The target is a clan AA aspartic protease from Sulfolobaceae.

Target sequence: MNLDLEVEGVTVKFKIDSGFDGECLVSYDIFRSLPGEELEGPPVRLSDGNMYATMMKMVKIKFLGKEIYAICIANSFINKNLIGEKLLERLQIILDYKNLQVKDP

Starting binder sequence: MSHMFRYMLEASPADQLYLLEQMYVHFLRYLERNETDPGKRRRYRREADQINREVQVSSDADPYIRKLKALMEEAQ

Structure prediction before any mutation:
Amino acid sequence: MNLDLEVEGVTVKFKIDSGFDGECLVSYDIFRSLPGEELEGPPVRLSDGNMYATMMKMVKIKFLGKEIYAICIANSFINKNLIGEKLLERLQIILDYKNLQVKDP
Amino acid sequence: MSHMFRYMLEASPADQLYLLEQMYVHFLRYLERNETDPGKRRRYRREADQINREVQVSSDADPYIRKLKALMEEAQ
């Protein structure tokens, strides 16, 4: 299942991946274009079972008219855009609030 | 002021607590990297470790954000 999010003003198509134990992983080309300090990130396990060293940046994400601040990671050998459970939970809170407003006119 | 501190100050209280939990080592590395005095380096490390421990059991980011601001001002 795919989800488009605006990351630092750029729309990125993500795959939702329950095997990814982080928030946000972006391809290295996207990561290089993001503003801010490139920091050493935590190692991450992907759905292939392998552990990868990462770099990370703090980013603004816009979803359904709301902005949140999150952490995106990357590895120079990974060409994928993934959303993990941690970010999905935060996005679901935003979606639930919007649905409650619609359901309660 | 660094990009990471600017975003921390702009974030909502809920996002601030989350970001502090994920970013504590980088605030520590930033403060220590920019300081040459061994006593100040040790104090910055201690203060950052304290913030990290307290954030894990707190529902309010404001005291920790104020402490981070003070440490950043002192380190300039």
């Amino acid at each position: 299942m795919n989800l488009d999010l605006e990351v630092e003003g750029v729309t990125v198509k993500f795959k939702i991946d329950s095997g990814f134990d982080g928030e946000c992983l972006v391809s290295y080309d996207i990561f290089r274009s993001l503003p801010g300090e490139e920091l050493e990130g935590p190692p991450v396990r992907l759905s292939d079972g392998n552990m990868y060293a990462t770099m990370m940046k703090m980013v603004k994400i816009k979803f359904l008219g709301k902005e949140i601040y999150a952490i995106c990671i990357a590895n120079s050998f990974i060409n994928k855009n993934l959303i993990g459970e941690k970010l999905l939970e935060r996005l679901q809170i935003i979606l639930d609030y919007k649905n409650l407003q619609v359901k309660d006119p | 002021m660094s990009h990471m501190f600017r975003y921390m100050l702009e974030a909502s209280p809920a996002d601030q607590l989350y970001l502090l939990e994920q970013m504590y080592v980088h605030f520590l590395r930033y403060l220590e990297r920019n300081e040459t005095d061994p006593g100040k380096r040790r104090r910055y490390r201690r203060e950052a470790d304290q913030i990290n421990r307290e954030v894990q059991v707190s529902s309010d980011a404001d005291p920790y954000i104020r402490k981070l601001k003070a440490l950043m001002e002192e380190a300039q």

All structures and binding outcomes described here are computed predictions, not measurements.

When it comes to D15L, predicted binding to the target gets far worse. D15, in the binder's second helix, forms a salt bridge with target R90 and a hydrogen bond to the backbone of target Y69. Leucine is similar in size but its side chain can make neither interaction, which probably explains why the mutant cannot be placed reliably on the target. The starting design remains the baseline.

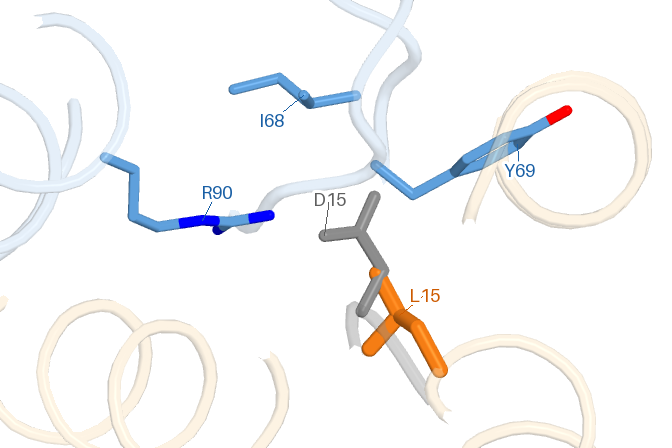
D15L laid onto the baseline pose near target I68, Y69 and R90, with the old side chain gray, the new one orange and target residues blue. The close-ups each come from a single predicted structure, whose polar contacts are dashed; the text follows the consensus of the predictions, so the two can differ.

The D15F variant is one to drop, as it is predicted to bind far worse. An aromatic ring could in principle stack against target Y69 or R90, yet no dependable binding mode emerges. More hydrophobic surface appears to be no substitute for aspartate's polar bonds.

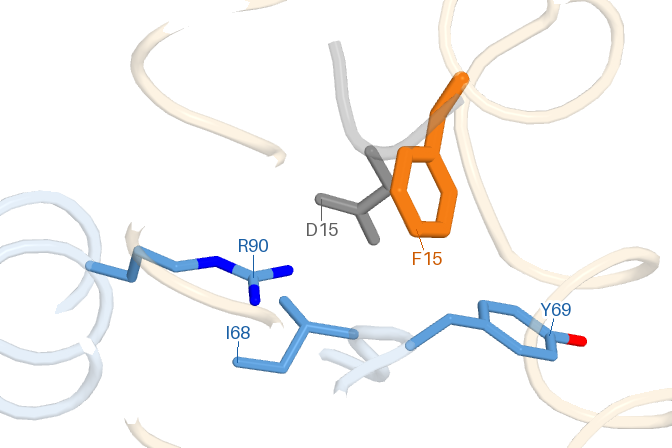
D15F laid onto the baseline pose beside target I68, Y69 and R90.

The complex formed by the target and the binder bearing A11I is expected to be much looser than with the baseline. A11 lies in the loop between the binder's first two helices and rests against target Y69. With isoleucine the binder's position becomes uncertain, suggesting too little room for a branched side chain. Alanine stays.

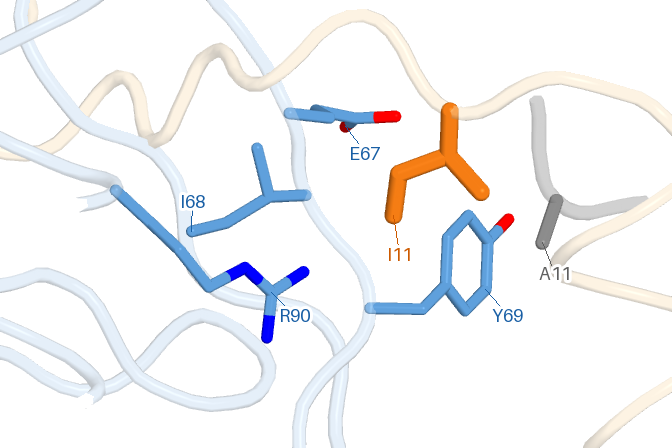
A11I overlaid on the baseline pose, with target E67, I68, Y69 and R90.

With A14E and R33N, the predicted affinity of the binder for the target rises. Both positions are in the second helix, and neither holds a steady target contact in the baseline or in this mutant, so contacts do not explain the gain. The pair makes the binder's net charge more negative, which may matter, but neither substitution can be credited alone. Both enter the baseline.

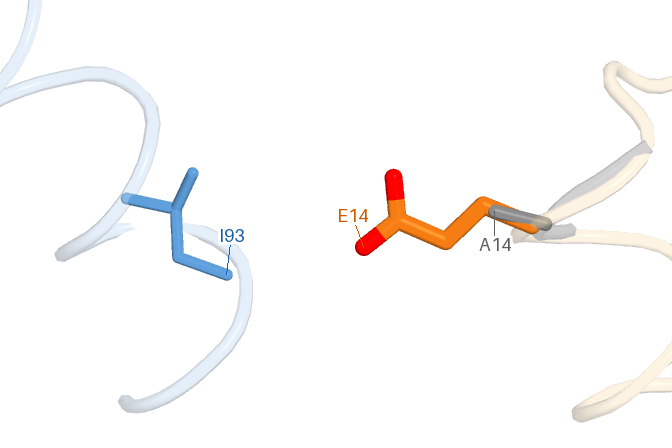
A14E shown with target I93.

Now, when it comes to Y7R, modelled binding gets much worse. Y7, in the binder's first helix, hydrogen-bonds to target E8 and lies against target E8, M58, V59, K60 and Y69. Arginine could pair with E8, but it replaces a broad ring with a flexible chain and brings positive charge toward K60. The mutant finds no convincing placement and is set aside.

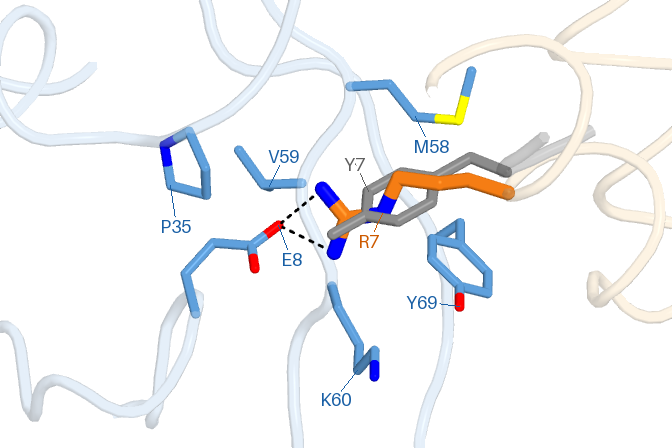
Y7R among target E8, M58, V59, K60 and Y69.

The variant with H3Y and Y7R is discarded, with far weaker predicted binding. In the baseline, H3 of the first helix touches target G36 and makes a backbone hydrogen bond to target E37. The mutant's pose is too uncertain to show what survives. Since Y7R is already very damaging alone, this says little about tyrosine at position 3.

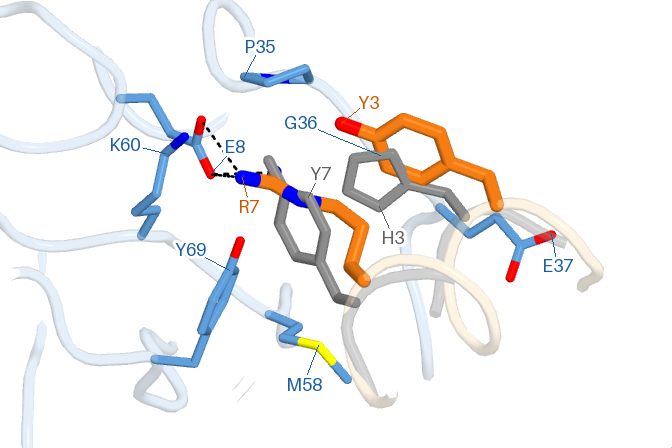
H3Y and Y7R, with target E8, G36, E37, M58, K60 and Y69.

The complex with the binder bearing M4L and Y7L is predicted to be far looser than the baseline complex, and its geometry is unresolved. Binder M4, in the first helix, bonds to target E37 through its backbone, which leucine could also do. At position 7, however, leucine lacks both the ring and the hydroxyl available to target E8. That makes Y7L the likelier cause, though the pair does not separate them. Neither is kept.

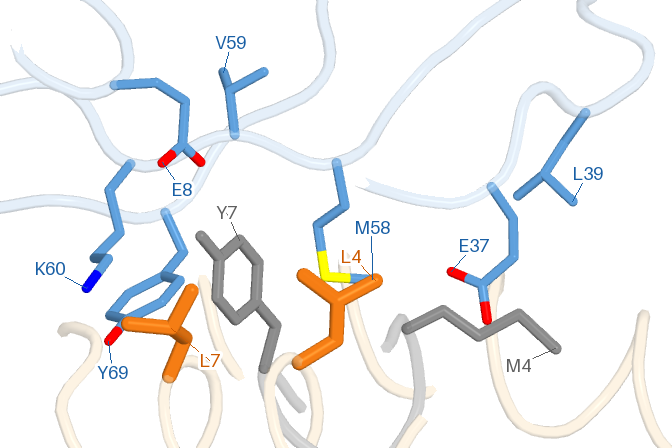
M4L and Y7L laid onto the baseline pose near target E8, E37, L39, M58 and Y69.

With H26Y, computed affinity falls. H26, in the second helix, sits against target L39, E40 and M56 and hydrogen-bonds to the E40 backbone, whereas tyrosine retains only the L39 contact. Elsewhere, binder H3 gains contact with target P35, but binder E10, D15 and M23 lose their packing against target Y69, I68 and M58, respectively. Histidine's compact ring seems to put a hydrogen-bonding group where the longer tyrosine cannot, and it stays.

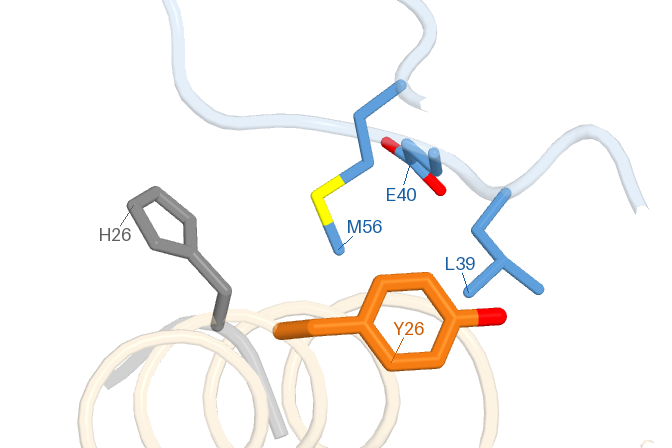
H26Y with the old binder laid onto the new pose, beside target L39, E40 and M56.

When it comes to E35M, predicted binding gets far better. This binder position, in the loop after the second helix, has no steady target contact as either residue. The differences lie elsewhere: binder M4 now meets target L39 and M58, and binder M8 also reaches M58, while binder E10, D15 and L19 give up packing against target Y69, I68 and A70, respectively. The binder may sit slightly differently, though the contacts do not reveal how the loop would cause this. E35M joins A14E and R33N in the baseline.

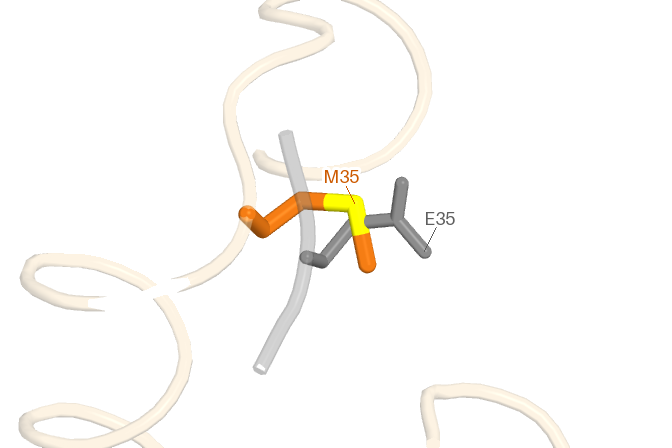
E35M with the old binder laid onto the new pose and no target residue close enough to draw.

The variant with M1H and D15I is dropped, since it is expected to bind far worse and has no trustworthy pose. M1, at the binder's N-terminus, makes a backbone hydrogen bond to target E37 that need not depend on its side chain. D15I removes the carboxylate that engages target R90 and Y69. The loss fits the earlier hydrophobic replacements of D15, although M1H may contribute.

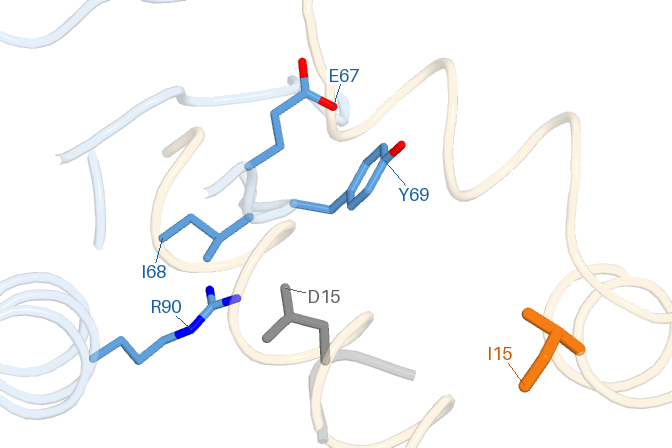
D15I overlaid on the baseline pose near target E67, I68, Y69 and R90.

The complex formed with the binder bearing D15N and L19M is predicted to be looser than with the baseline. N15 loses the salt bridge to target R90 and hydrogen-bonds to the backbone of target E67 instead of Y69, which it still touches. M19, a turn along the second helix, keeps leucine's contacts with target M58 and Y69. Binder Y18 gains contacts with target Y69 and A70 and a hydrogen bond to R90, but binder Y7 slips off target M58 and V59, and binder M8 off M58.

The loss is milder than in the mutants with a hydrophobic residue at position 15, perhaps because asparagine can still hydrogen-bond. The share due to L19M is unknown, and neither substitution is kept.

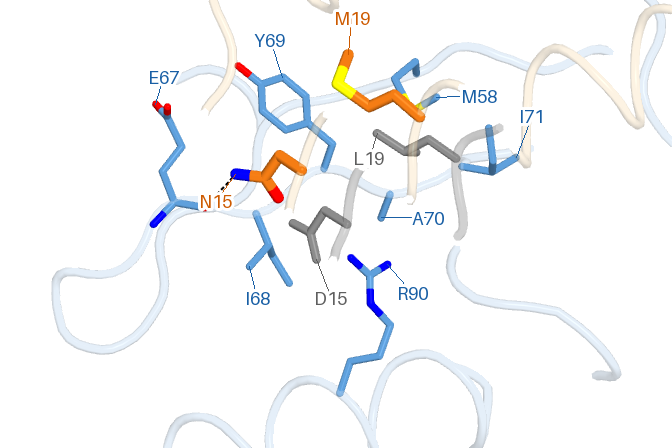
D15N and L19M, with target M58, E67, Y69, A70 and R90.

With Y7R, now made on the baseline containing E35M, predicted affinity falls steeply. This time the contacts can be read. R7 forms a salt bridge with target E8, hydrogen-bonds to the backbone of target M58 and touches target Y69. But it lies near the like charge of target K60, most of the ring's packing is gone, and binder E10 loses its hydrogen bond to target Y69. A new salt bridge apparently cannot repay these costs, so tyrosine stays.

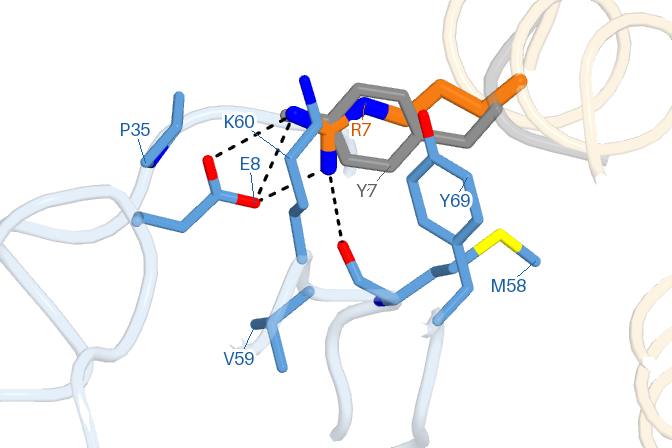
Y7R beside target E8, M58, V59, K60 and Y69.

Now, when it comes to Y7L alone, computed binding gets far worse. Leucine still touches target M58 and Y69 but loses target E8, V59 and K60. The hydrogen bond from binder E10 to target Y69 also disappears, while binder R29 picks up target P43. Because leucine is neutral, charge repulsion cannot be the whole story at this position, and tyrosine's ring and hydroxyl probably matter in themselves. The baseline is unchanged.

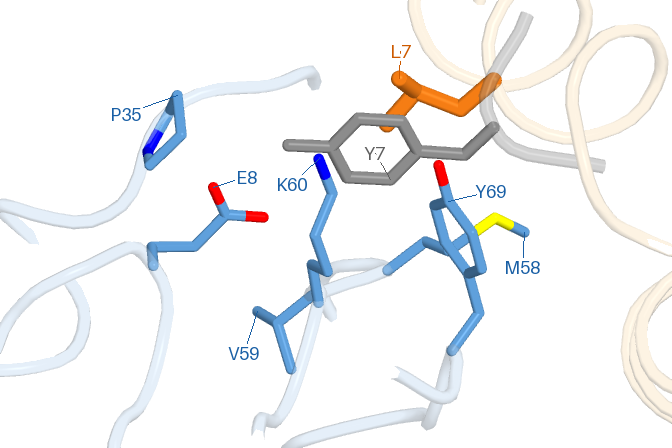
Y7L among target E8, M58, V59, K60 and Y69.

The variant with E10H and D15M is left behind, with much poorer predicted binding and no well-defined complex. Binder E10, in the first helix, hydrogen-bonds to target Y69, while binder D15 holds that residue's backbone and pairs with target R90. Removing both carboxylates plausibly weakens the hold on Y69 from two directions, though their effects cannot be separated here.

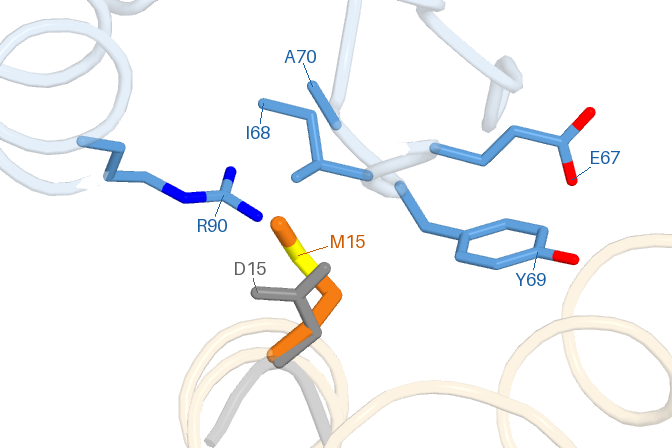
D15M laid onto the baseline pose near target I68, Y69, A70 and R90.

The complex with the binder bearing Y7R and R29E is expected to be far looser than with the baseline. R7 again pairs with target E8 while sitting near target K60 and giving up most of tyrosine's packing. In the second helix, R29 rests on target P42, whereas E29 only grazes target G41 and P43. A hydrogen bond to target E40 passes from binder N33 to N34, and the one from binder E10 to target Y69 is lost. R29E does not rescue Y7R, and neither is carried forward.

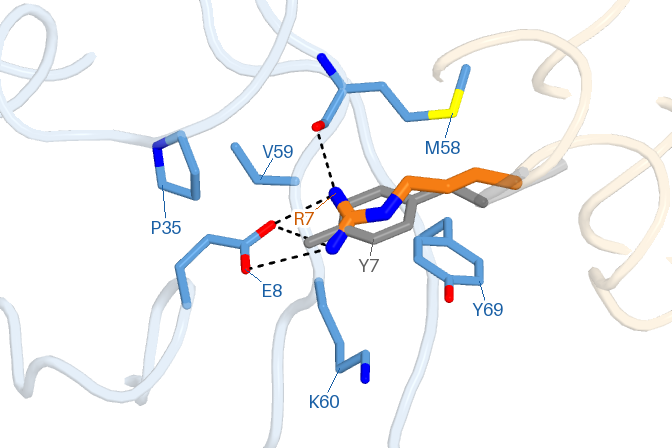
Y7R with target E8, P35, M58, V59, K60 and Y69.

With Y18V, the binder's predicted affinity rises. Y18, in the second helix, hydrogen-bonds to target E23 and lies against target E23 and R90. Valine keeps only the R90 contact, but binder Q22 now bonds to E23, and binder D15 and L19 regain their packing against target I68 and A70, respectively. The smaller side chain may let its neighbours settle more closely against the target. Y18V enters the baseline.

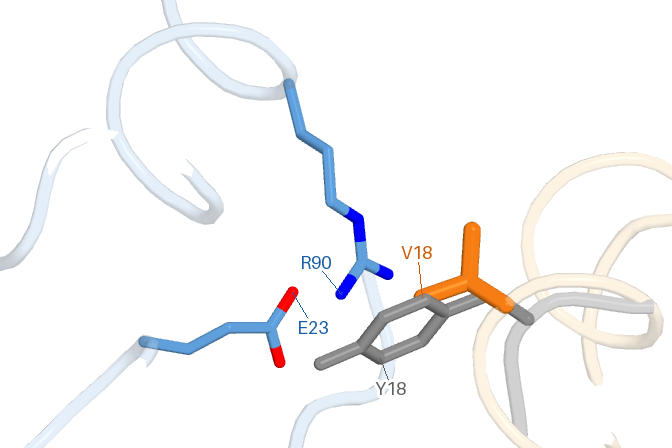
Y18V beside target E23 and R90.

When it comes to Y7N with A11L, modelled binding gets far worse, and no reliable pose is found. Binder Y7 and A11 both touch target Y69. Asparagine is probably too short to cover tyrosine's patch, and leucine may crowd the loop as isoleucine appeared to. Either could account for the loss, and both are rejected.

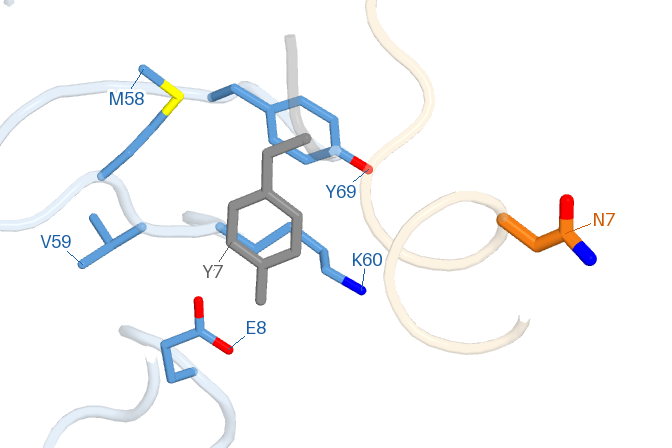
Y7N overlaid on the baseline pose, with target E8, M58, V59, K60 and Y69.

The E10Y variant is one to drop, as its predicted binding is far weaker. Binder E10 hydrogen-bonds to target Y69, and a bulky neutral ring may be unable to reproduce that bond or fit beside it. The mutant's placement is too doubtful to tell which, and glutamate stays.

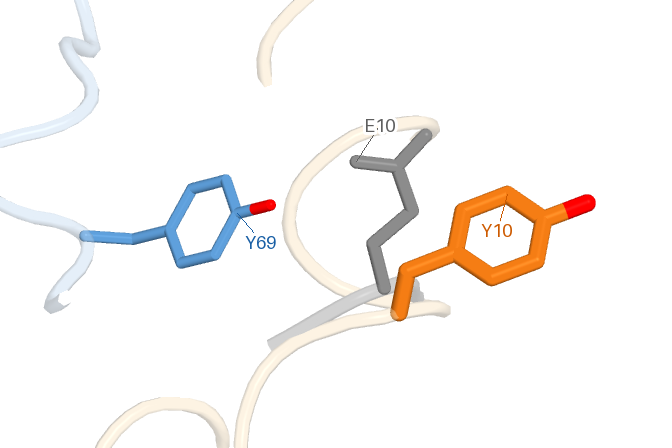
E10Y laid onto the baseline pose next to target Y69.

The complex formed by the target and the binder bearing H3Y and H26L is predicted to be much looser than with the baseline, with no clear binding geometry. Binder H3 contacts target G36 and E37, while binder H26 rests on target L39 and M56 and bonds to the E40 backbone. Leucine's side chain cannot make that bond, which H26Y also lost, but H3Y may share the blame. Neither is kept.

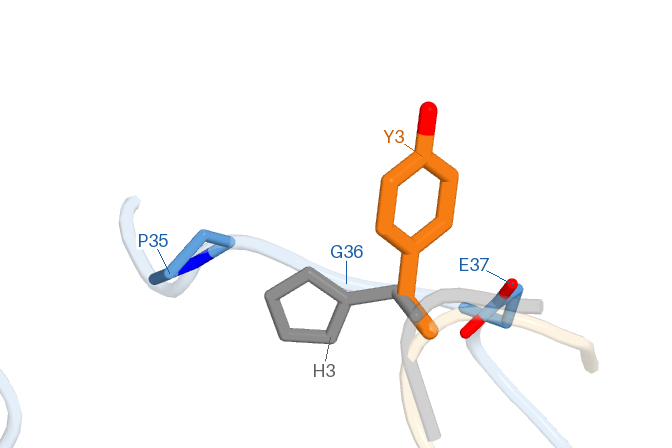
H3Y laid onto the baseline pose near target P35, G36 and E37.

The best design overall carries A14E, Y18V, R33N and E35M. It is predicted to bind far better than the starting design, with a confidently modelled interface.

Final binder sequence: MSHMFRYMLEASPEDQLVLLEQMYVHFLRYLENNMTDPGKRRRYRREADQINREVQVSSDADPYIRKLKALMEEAQ

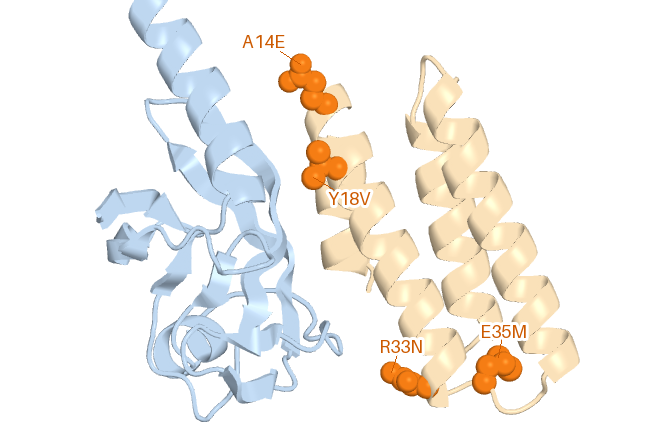
The whole final complex, with the target pale blue, the binder pale orange and side chains that differ from the start as orange spheres.

The predictions favor a binder that surrounds target Y69 and covers the hydrophobic surface around target M58. On the binder, this means tyrosine at position 7 for broad packing and a bond to target E8, glutamate at 10, a small alanine at 11, and aspartate at 15 to engage target R90 and the Y69 backbone. Histidine at 26 adds packing and a bond to the backbone of target E40. Binder M4, M8, L19 and M23 supply the nonpolar cover for M58, while the binder's N-terminal backbone bonds to target E37.

The predicted gains come from outside this core: the smaller valine at binder position 18, methionine at 35, and glutamate at 14 together with asparagine at 33. The changes to avoid are hydrophobic residues at 15, arginine or leucine at 7, extra bulk at 11, tyrosine at 10, and replacements at 26 that give up its hydrogen bond.